Nanobody design against a Bacillus DUF6575 domain-containing protein

The target is a DUF6575 domain-containing protein from Bacillus, possibly a single domain of it, and the binder is a nanobody. Residues are numbered sequentially along each chain, not by an antibody scheme. Nothing here is measured; all structures and outcomes are computed predictions.

Target: MISIPIEEYLHTVTIHIFDFYDFPLFFITKSKEDKYYLHYFVEDVNKETDKWLFAEISNDERLQLVERKISTLTLLKNLLRNQRLYYLFANHVKEKLNLEQINQDSLNPDDFPENEYFVEYDYISNKKLG

Starting design: QVQLVESGGGLVQPGGRLRLSCAASGFSTSSAIMQWYRQSPGTERELVAAISMRGDYTDYGDSVKGRFTISRDNAKTTVYLEMNSLKPEDTATYYCSATRHMVQYWGRGTQVTVSS

Computed backbone of the complex, before any changes:
Amino acid sequence: MISIPIEEYLHTVTIHIFDFYDFPLFFITKSKEDKYYLHYFVEDVNKETDKWLFAEISNDERLQLVERKISTLTLLKNLLRNQRLYYLFANHVKEKLNLEQINQDSLNPDDFPENEYFVEYDYISNKKLG
Amino acid sequence: QVQLVESGGGLVQPGGRLRLSCAASGFSTSSAIMQWYRQSPGTERELVAAISMRGDYTDYGDSVKGRFTISRDNAKTTVYLEMNSLKPEDTATYYCSATRHMVQYWGRGTQVTVSS
């Protein structure tokens, strides 16, 4: 079980945004300790709280995603298989956080993308990827 | 499996009202951008309205702004298009669409005909 220090998470900086509508839907943040956190939007739960797929990922995993060497779906499946994938329930400013580790009993398979999808654009760098 | 089924289309007189419904199954509408498009024969589909996953951001095509309203139910299973002050130019097949995880899904459409 991985527990994120709340103080470390609050001081992270968004370094990649791969999907955006009204707010970032798929993005990666970086901590002062060079840890990377993947956020993948699932749904709005109650207008105050959003549900995300969430994981600490390695720099190598981040680069594989940005360089389009791994699809989003494959990365998420690997994280799930290795017990590194969580649901994050967070208010919109991400100051109230609740993490729940995902296993076979708690996974809603509809929360995963249906198809292999390689990220195509990064809104932070304003560049098409690949 | 994502499915979208539109209903509520029909024939109305100019100045009339209609309410279209889109029943969503296989996902919650709060996980997707929900949209209405329309298409007249010989034209490309055009965006009519969109509502965000949180329900607090909406967007409308210029020709329908102020006359049409997109909304969804509290159960997050149905999206509506309230159409007021209908004009002959609004005659089209109306399609419900959901964009979820960067994939766009479509319903089969419902016909709206505005004619005197």
């Amino acid at each position: 079980m991985i527990s994120i220090p709340i103080e470390e998470y609050l001081h992270t900086v968004t370094i990649h945004i791969f999907d955006f509508y009204d707010f970032p839907l798929f993005f990666i943040t970086k901590s002062k300790e060079d840890k990377y956190y993947l956020h993948y939007f699932v749904e709005d739960v109650n207008k105050e709280t959003d549900k995300w797929l969430f994981a600490e990922i390695s720099n190598d995993e981040r680069l594989q995603l940005v360089e389009r060497k791994i699809s989003t779906l494959t990365l998420l499946k690997n994280l799930l298989r290795n017990q590194r994938l969580y649901y994050l329930f967070a208010n919109h400013v991400k100051e109230k956080l609740n993490l729940e580790q995902i296993n076979q009993d708690s996974l809603n398979p509809d929360d995963f993308p249906e198809n292999e999808y390689f990220v195509e654009y990064d809104y932070i760098s304003n560049k098409k990827l690949g | 499996q994502v499915q979208l089924v539109e209903s509520g289309g029909g024939l109305v007189q100019p100045g009339g009202r209609l309410r279209l419904s889109c029943a969503a199954s296989g996902f919650s509408t709060s996980s997707a951008i929900m949209q209405w498009y329309r298409q007249s024969p010989g034209t490309e589909r055009e965006l009519v309205a969109a509502i965000s996953m949180r329900g607090d951001y909406t967007d409308y095509g210029d020709s329908v702004k102020g006359r049409f309203t997109i909304s969804r139910d509290n159960a997050k299973t149905t999206v509506y298009l309230e159409m007021n002050s209908l004009k002959p130019e609004d005659t089209a097949t109306y399609y419900c669409s959901a964009t979820r995880h960067m994939v766009q899904y479509w319903g089969r459409g419902t016909q709206v005909t505005v004619s005197s």

The site on the target spans strands, loops and a short helical stretch. It mixes acidic residues, including Asp19, Asp22, Glu43, Asp44, Asp50, Asp110 and Glu114, with aromatic ones such as Tyr21, Phe23, Tyr40, Phe41 and Tyr117. Each variant is built from and compared with the reference, the best design so far, which at first is the starting design.

Against the target, the V103Y form is predicted to perform far worse than the reference. Val103, in CDR3, only grazes the target's Asn115. With tyrosine there, the nanobody cannot be placed reliably, so the contacts offer no explanation.

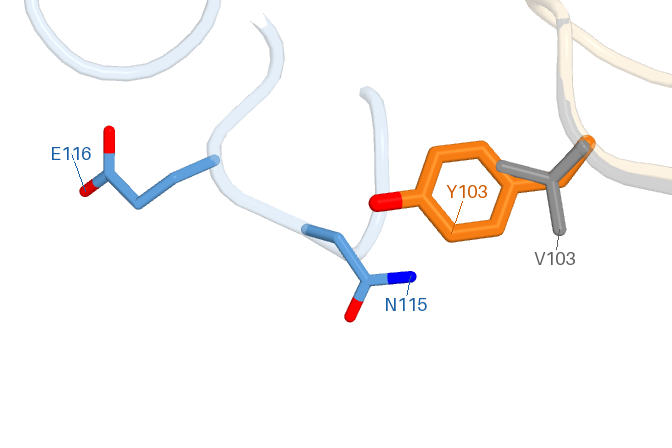
V103Y laid onto the reference pose near target Asn115 and Glu116, with the old side chain gray, the new one orange and target residues blue. The close-ups each come from a single predicted structure, whose polar contacts are dashed; the text goes by what most predictions agree on, which may be fewer bonds.

Think of S31L as a large downgrade to predicted binding. Ser31, in CDR1, rests against the target's Glu43, and the leucine variant has no dependable pose. A bulky hydrophobic group may be hard to fit beside that carboxylate.

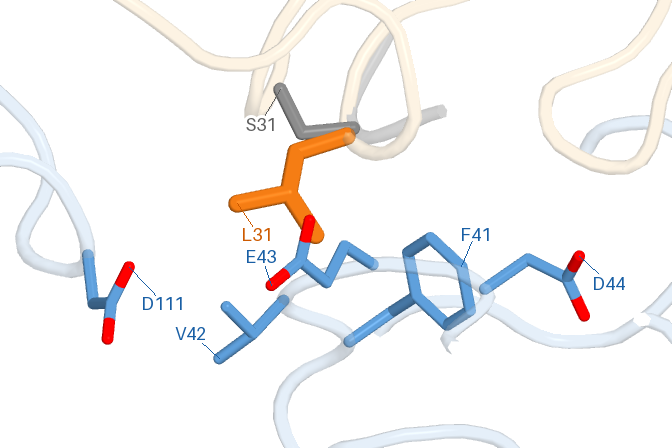
S31L laid onto the reference pose, with target Phe41, Val42, Glu43, Asp44 and Asp111.

When S31V is introduced into the reference, predicted binding declines sharply. Valine is smaller than leucine, yet the binding mode is again uncertain. Both edits add bulk and remove a hydroxyl, which suggests that the spot beside the target's Glu43 suits a small, polar residue.

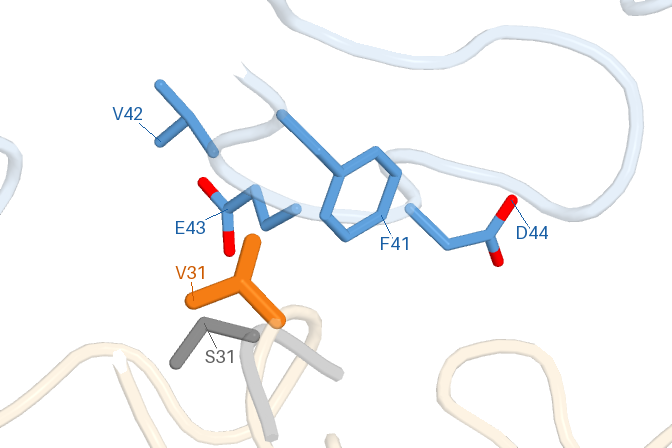
S31V laid onto the reference pose, with target Phe41, Val42, Glu43 and Asp44.

The R54N form is predicted to perform far worse than the reference. Arg54, in CDR2, forms a salt bridge with the target's Asp50, hydrogen-bonds to His92 and lies against Phe23, Asp44 and His92. Asparagine yields no trustworthy pose, plausibly because it has neither the reach nor the charge for that role.

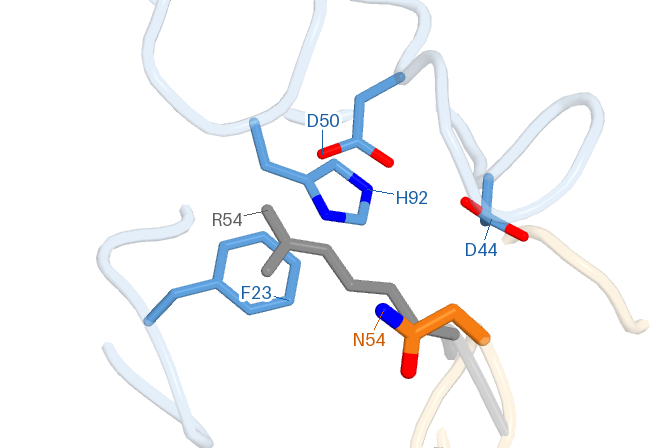
R54N laid onto the reference pose, with target Phe23, Asp44, Asp50 and His92.

D56G is a large downgrade to predicted binding. Asp56, in CDR2, sits close to the target's Asp22, so removing its charge might seem helpful, but the glycine variant has no well-defined placement. The contacts do not account for this; glycine may leave the loop too flexible.

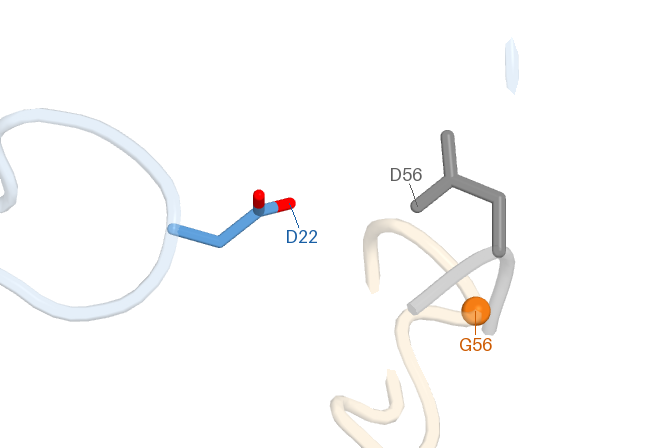
D56G laid onto the reference pose, with target Asp22.

When M102K is introduced, predicted binding improves, and this variant becomes the reference. Lysine at this CDR3 position lies against the target's Asp19 and Tyr117, just as methionine does. It probably helps by bringing a positive charge near Asp19, although no salt bridge appears in this model. The neighboring His101 also shifts, leaving the target's Pro113 to contact Leu25 and Phe41 and hydrogen-bond to the Phe41 backbone.

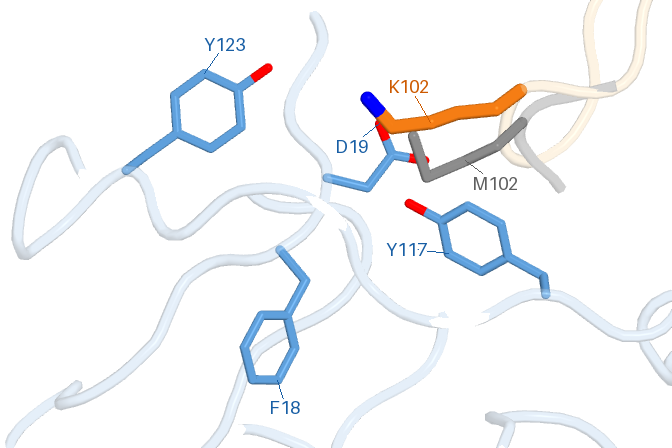
M102K with target Phe18, Asp19, Tyr117 and Tyr123.

Against the target, the R100V form is expected to perform far worse than the reference. In the reference, Arg100 of CDR3 hydrogen-bonds to the target's Asp110 backbone and forms a salt bridge with Glu114. Valine makes no lasting contact, and His101 trades Leu25 and Phe41 for a hydrogen bond to Tyr40. This acidic edge of the site seems to need a long, basic side chain.

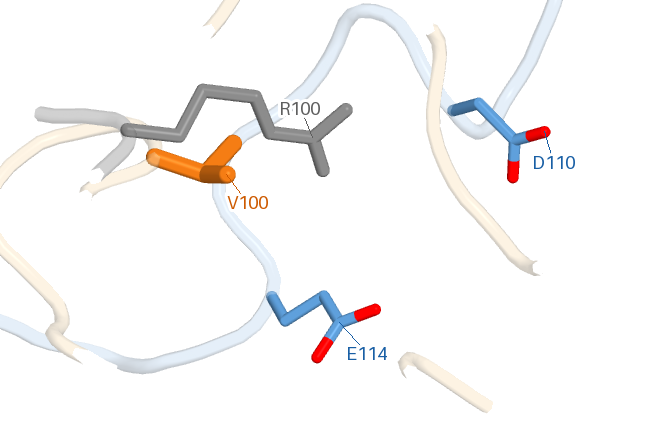
R100V with target Asp110 and Glu114.

Think of S52N as an upgrade to predicted binding, and it joins M102K in the reference. Ser52, in CDR2, touches only the target's Tyr21. Asparagine keeps that contact and extends to Asp22, where it adds a hydrogen bond. In CDR3, Lys102 now forms a salt bridge with the target's Asp19, while His101 moves from Leu25 and Phe41 back to Tyr40 and Pro113. The gain may come from both loops.

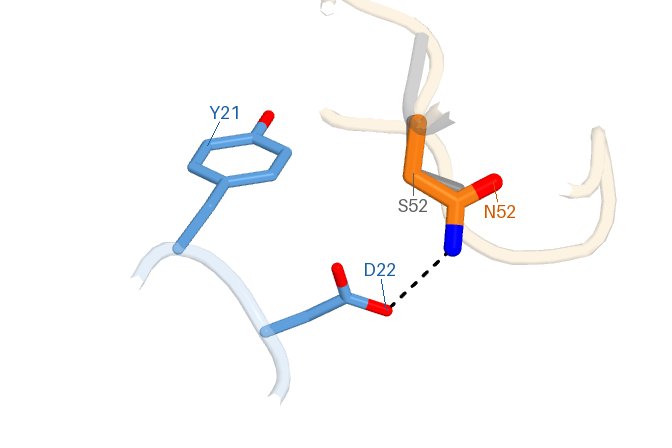
S52N with target Tyr21 and Asp22.

When K102M is introduced, predicted binding declines. The restored methionine still lies against the target's Asp19 and Tyr117 but cannot form the salt bridge. His101 loses its hydrogen bond to Tyr40 and picks up contacts with Asp111 and the Phe112 backbone. Lysine thus outperforms methionine with or without Asn52, which points to its charge.

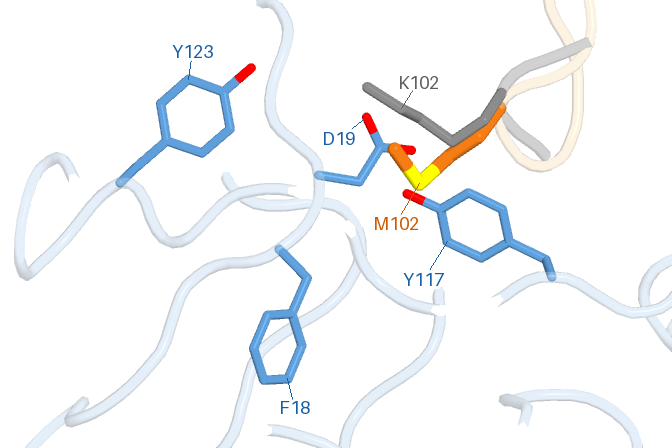
K102M with target Phe18, Asp19, Tyr117 and Tyr123.

The V103R form is predicted to perform on a par with the reference, and the edit is not kept. Arginine exchanges valine's glancing contact with the target's Asn115 for a salt bridge with Glu114, and His101 gains contacts with the Asp110 backbone and Phe112. The added pair may contribute little if it is exposed to water. Since a long side chain is tolerated here, size alone probably does not explain the tyrosine result, though that variant comes from an earlier reference.

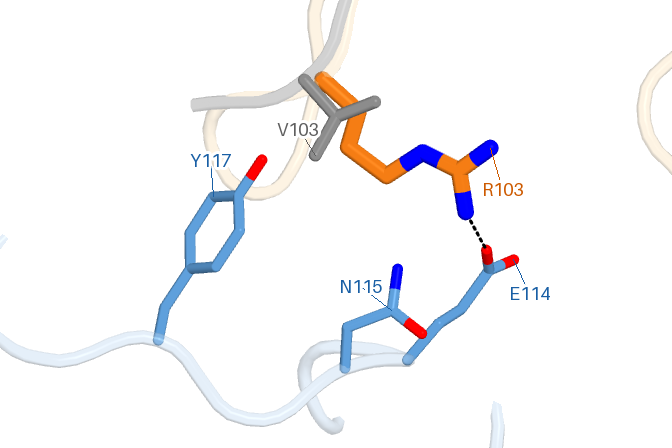
V103R with target Glu114, Asn115 and Tyr117.

R54L is a large downgrade to predicted binding. Leucine touches the target's Asp44 and hydrogen-bonds to it through its own backbone, but arginine's salt bridge with Asp50 and its contacts with His92 and Phe23 are gone. Neither a polar nor a hydrophobic replacement holds up, so length and positive charge together are the likely requirement.

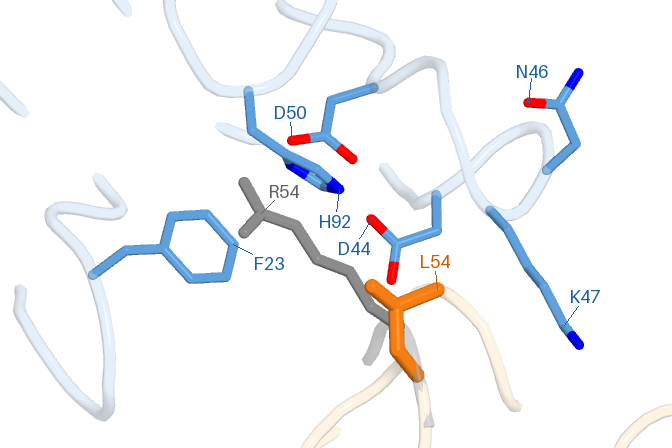
R54L with target Phe23, Asp44, Asp50 and His92.

When K102I is introduced, predicted binding declines. Isoleucine keeps the contact with the target's Tyr117 but loses Asp19 entirely. His101 turns from Tyr40 and Pro113 toward Asp19 and Leu25, and its new hydrogen bond to Asp19 apparently does not make up for the salt bridge. As with methionine, a hydrophobic side chain seems to serve only part of this site.

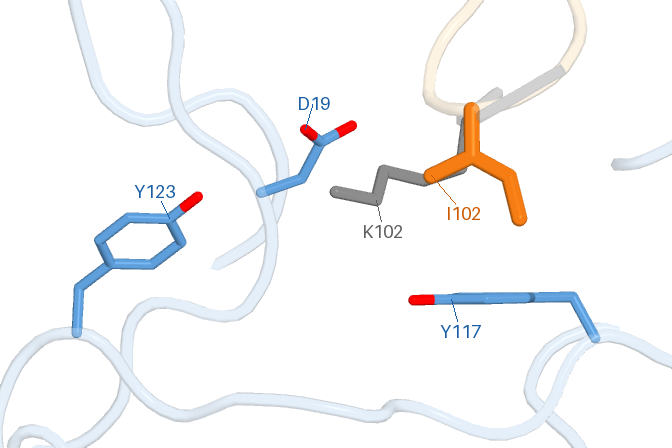
K102I with target Asp19, Tyr117 and Tyr123.

Against the target, the Y57L form is expected to perform worse than the reference. Tyr57, in CDR2, lies against the target's Tyr21 and Asp22, whereas leucine reaches only Asp22. Around it, Met53 picks up Tyr21, Asn52 packs less closely with Asp22, and Asp56 moves away from that like charge. His101 also exchanges its Tyr40 hydrogen bond for contacts with Asp19 and Leu25. The broad aromatic ring probably covers Tyr21 in a way that leucine cannot.

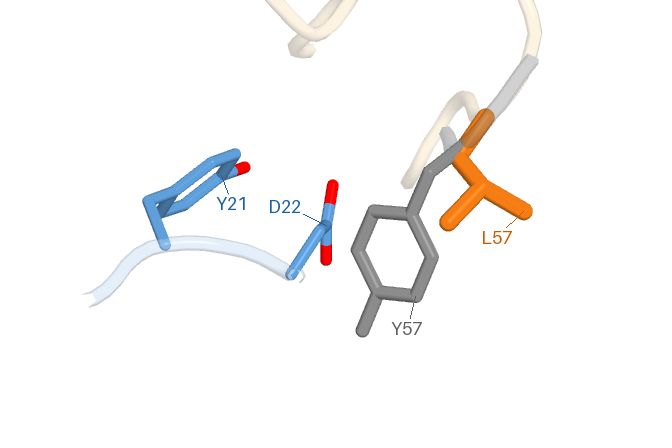
Y57L with target Tyr21 and Asp22.

Think of M53P as an upgrade to predicted binding, carried forward into the reference. Met53, in CDR2, contacts the target's Phe23, Leu25 and Phe41, and proline keeps the phenylalanines while giving up Leu25. The binder's Asp59 gains a hydrogen bond to Tyr21, and framework Lys76 regains the starting design's hydrogen bonds to the Asp44 and Val45 backbone. Ser28 loses a hydrogen bond to the target's Glu43, and Asn52 loses its packing against Asp22. Proline may stiffen CDR2 in a useful shape while still offering a nonpolar face to the aromatic rings.

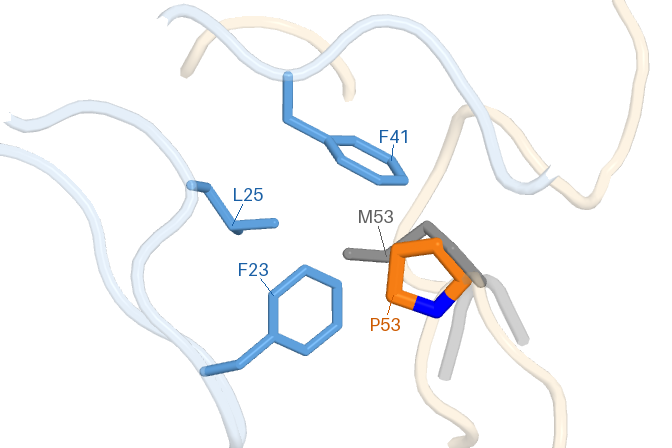
M53P with target Phe23, Leu25 and Phe41.

When S30I is introduced, predicted binding declines sharply. Ser30, in CDR1, hydrogen-bonds to the target's Glu43 and sits against Asp44, bonding to its backbone through both side chain and main chain. Isoleucine merely touches Glu43, and Lys76 loses its backbone hydrogen bonds too. New contacts from Ile33 to the target's Leu25, and from Arg100 to the Asp111 and Phe112 backbone, do not compensate. Serine's small size and hydroxyl probably let the backbones come close enough to pair.

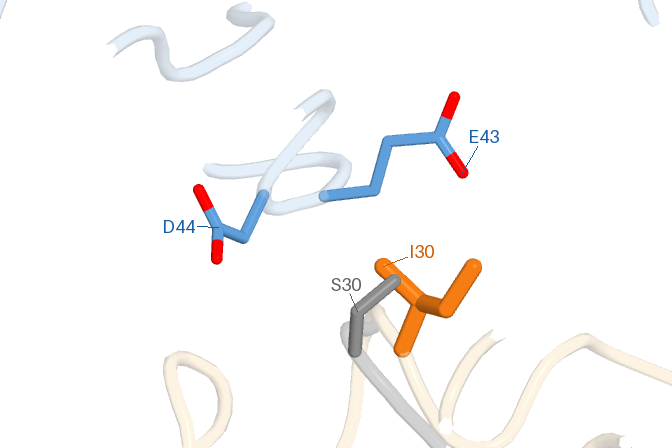
S30I with target Glu43 and Asp44.

The best design overall is M102K/S52N/M53P. It is predicted to bind far better than the starting design, and its modelled interface is confident.

Final design: QVQLVESGGGLVQPGGRLRLSCAASGFSTSSAIMQWYRQSPGTERELVAAINPRGDYTDYGDSVKGRFTISRDNAKTTVYLEMNSLKPEDTATYYCSATRHKVQYWGRGTQVTVSS

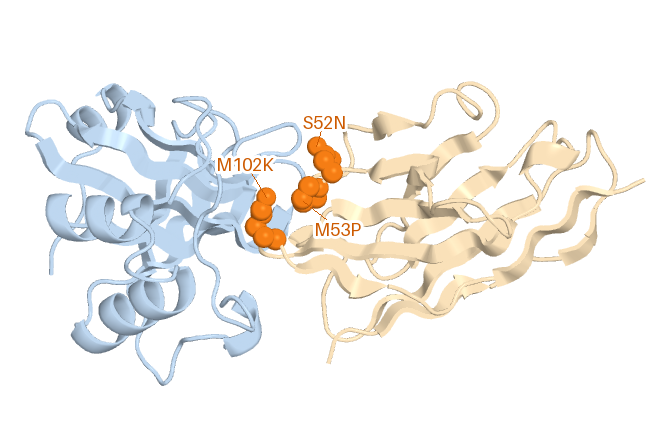
The final complex, with the target pale blue, the binder pale orange and the side chains that differ from the start as orange spheres.

Against this target, the predictions favor long, basic side chains at particular acidic spots: Arg54 toward the target's Asp50 and His92, Arg100 toward the Asp110 backbone, and Lys102 between Asp19 and Tyr117. They favor small, polar residues at binder positions 30 and 31, beside the target's Glu43 and Asp44. In CDR2, they favor Asn52 as a hydrogen-bond donor to the target's Asp22, a compact Pro53 against Phe23 and Phe41, and an aromatic Tyr57 against Tyr21. The binder's Ile33, Asp59, Lys76, His101 and Tyr105 also contact the target in the final model, but their preferences are untested.

The predictions disfavor hydrophobic replacements at binder positions 30, 31 and 102, shorter uncharged residues at 54 and 100, leucine at 57, glycine at 56 and tyrosine at 103. They also caution against judging by charge alone, since an extra salt bridge from position 103 brings no clear gain and removing the like charge at 56 with glycine brings a large loss.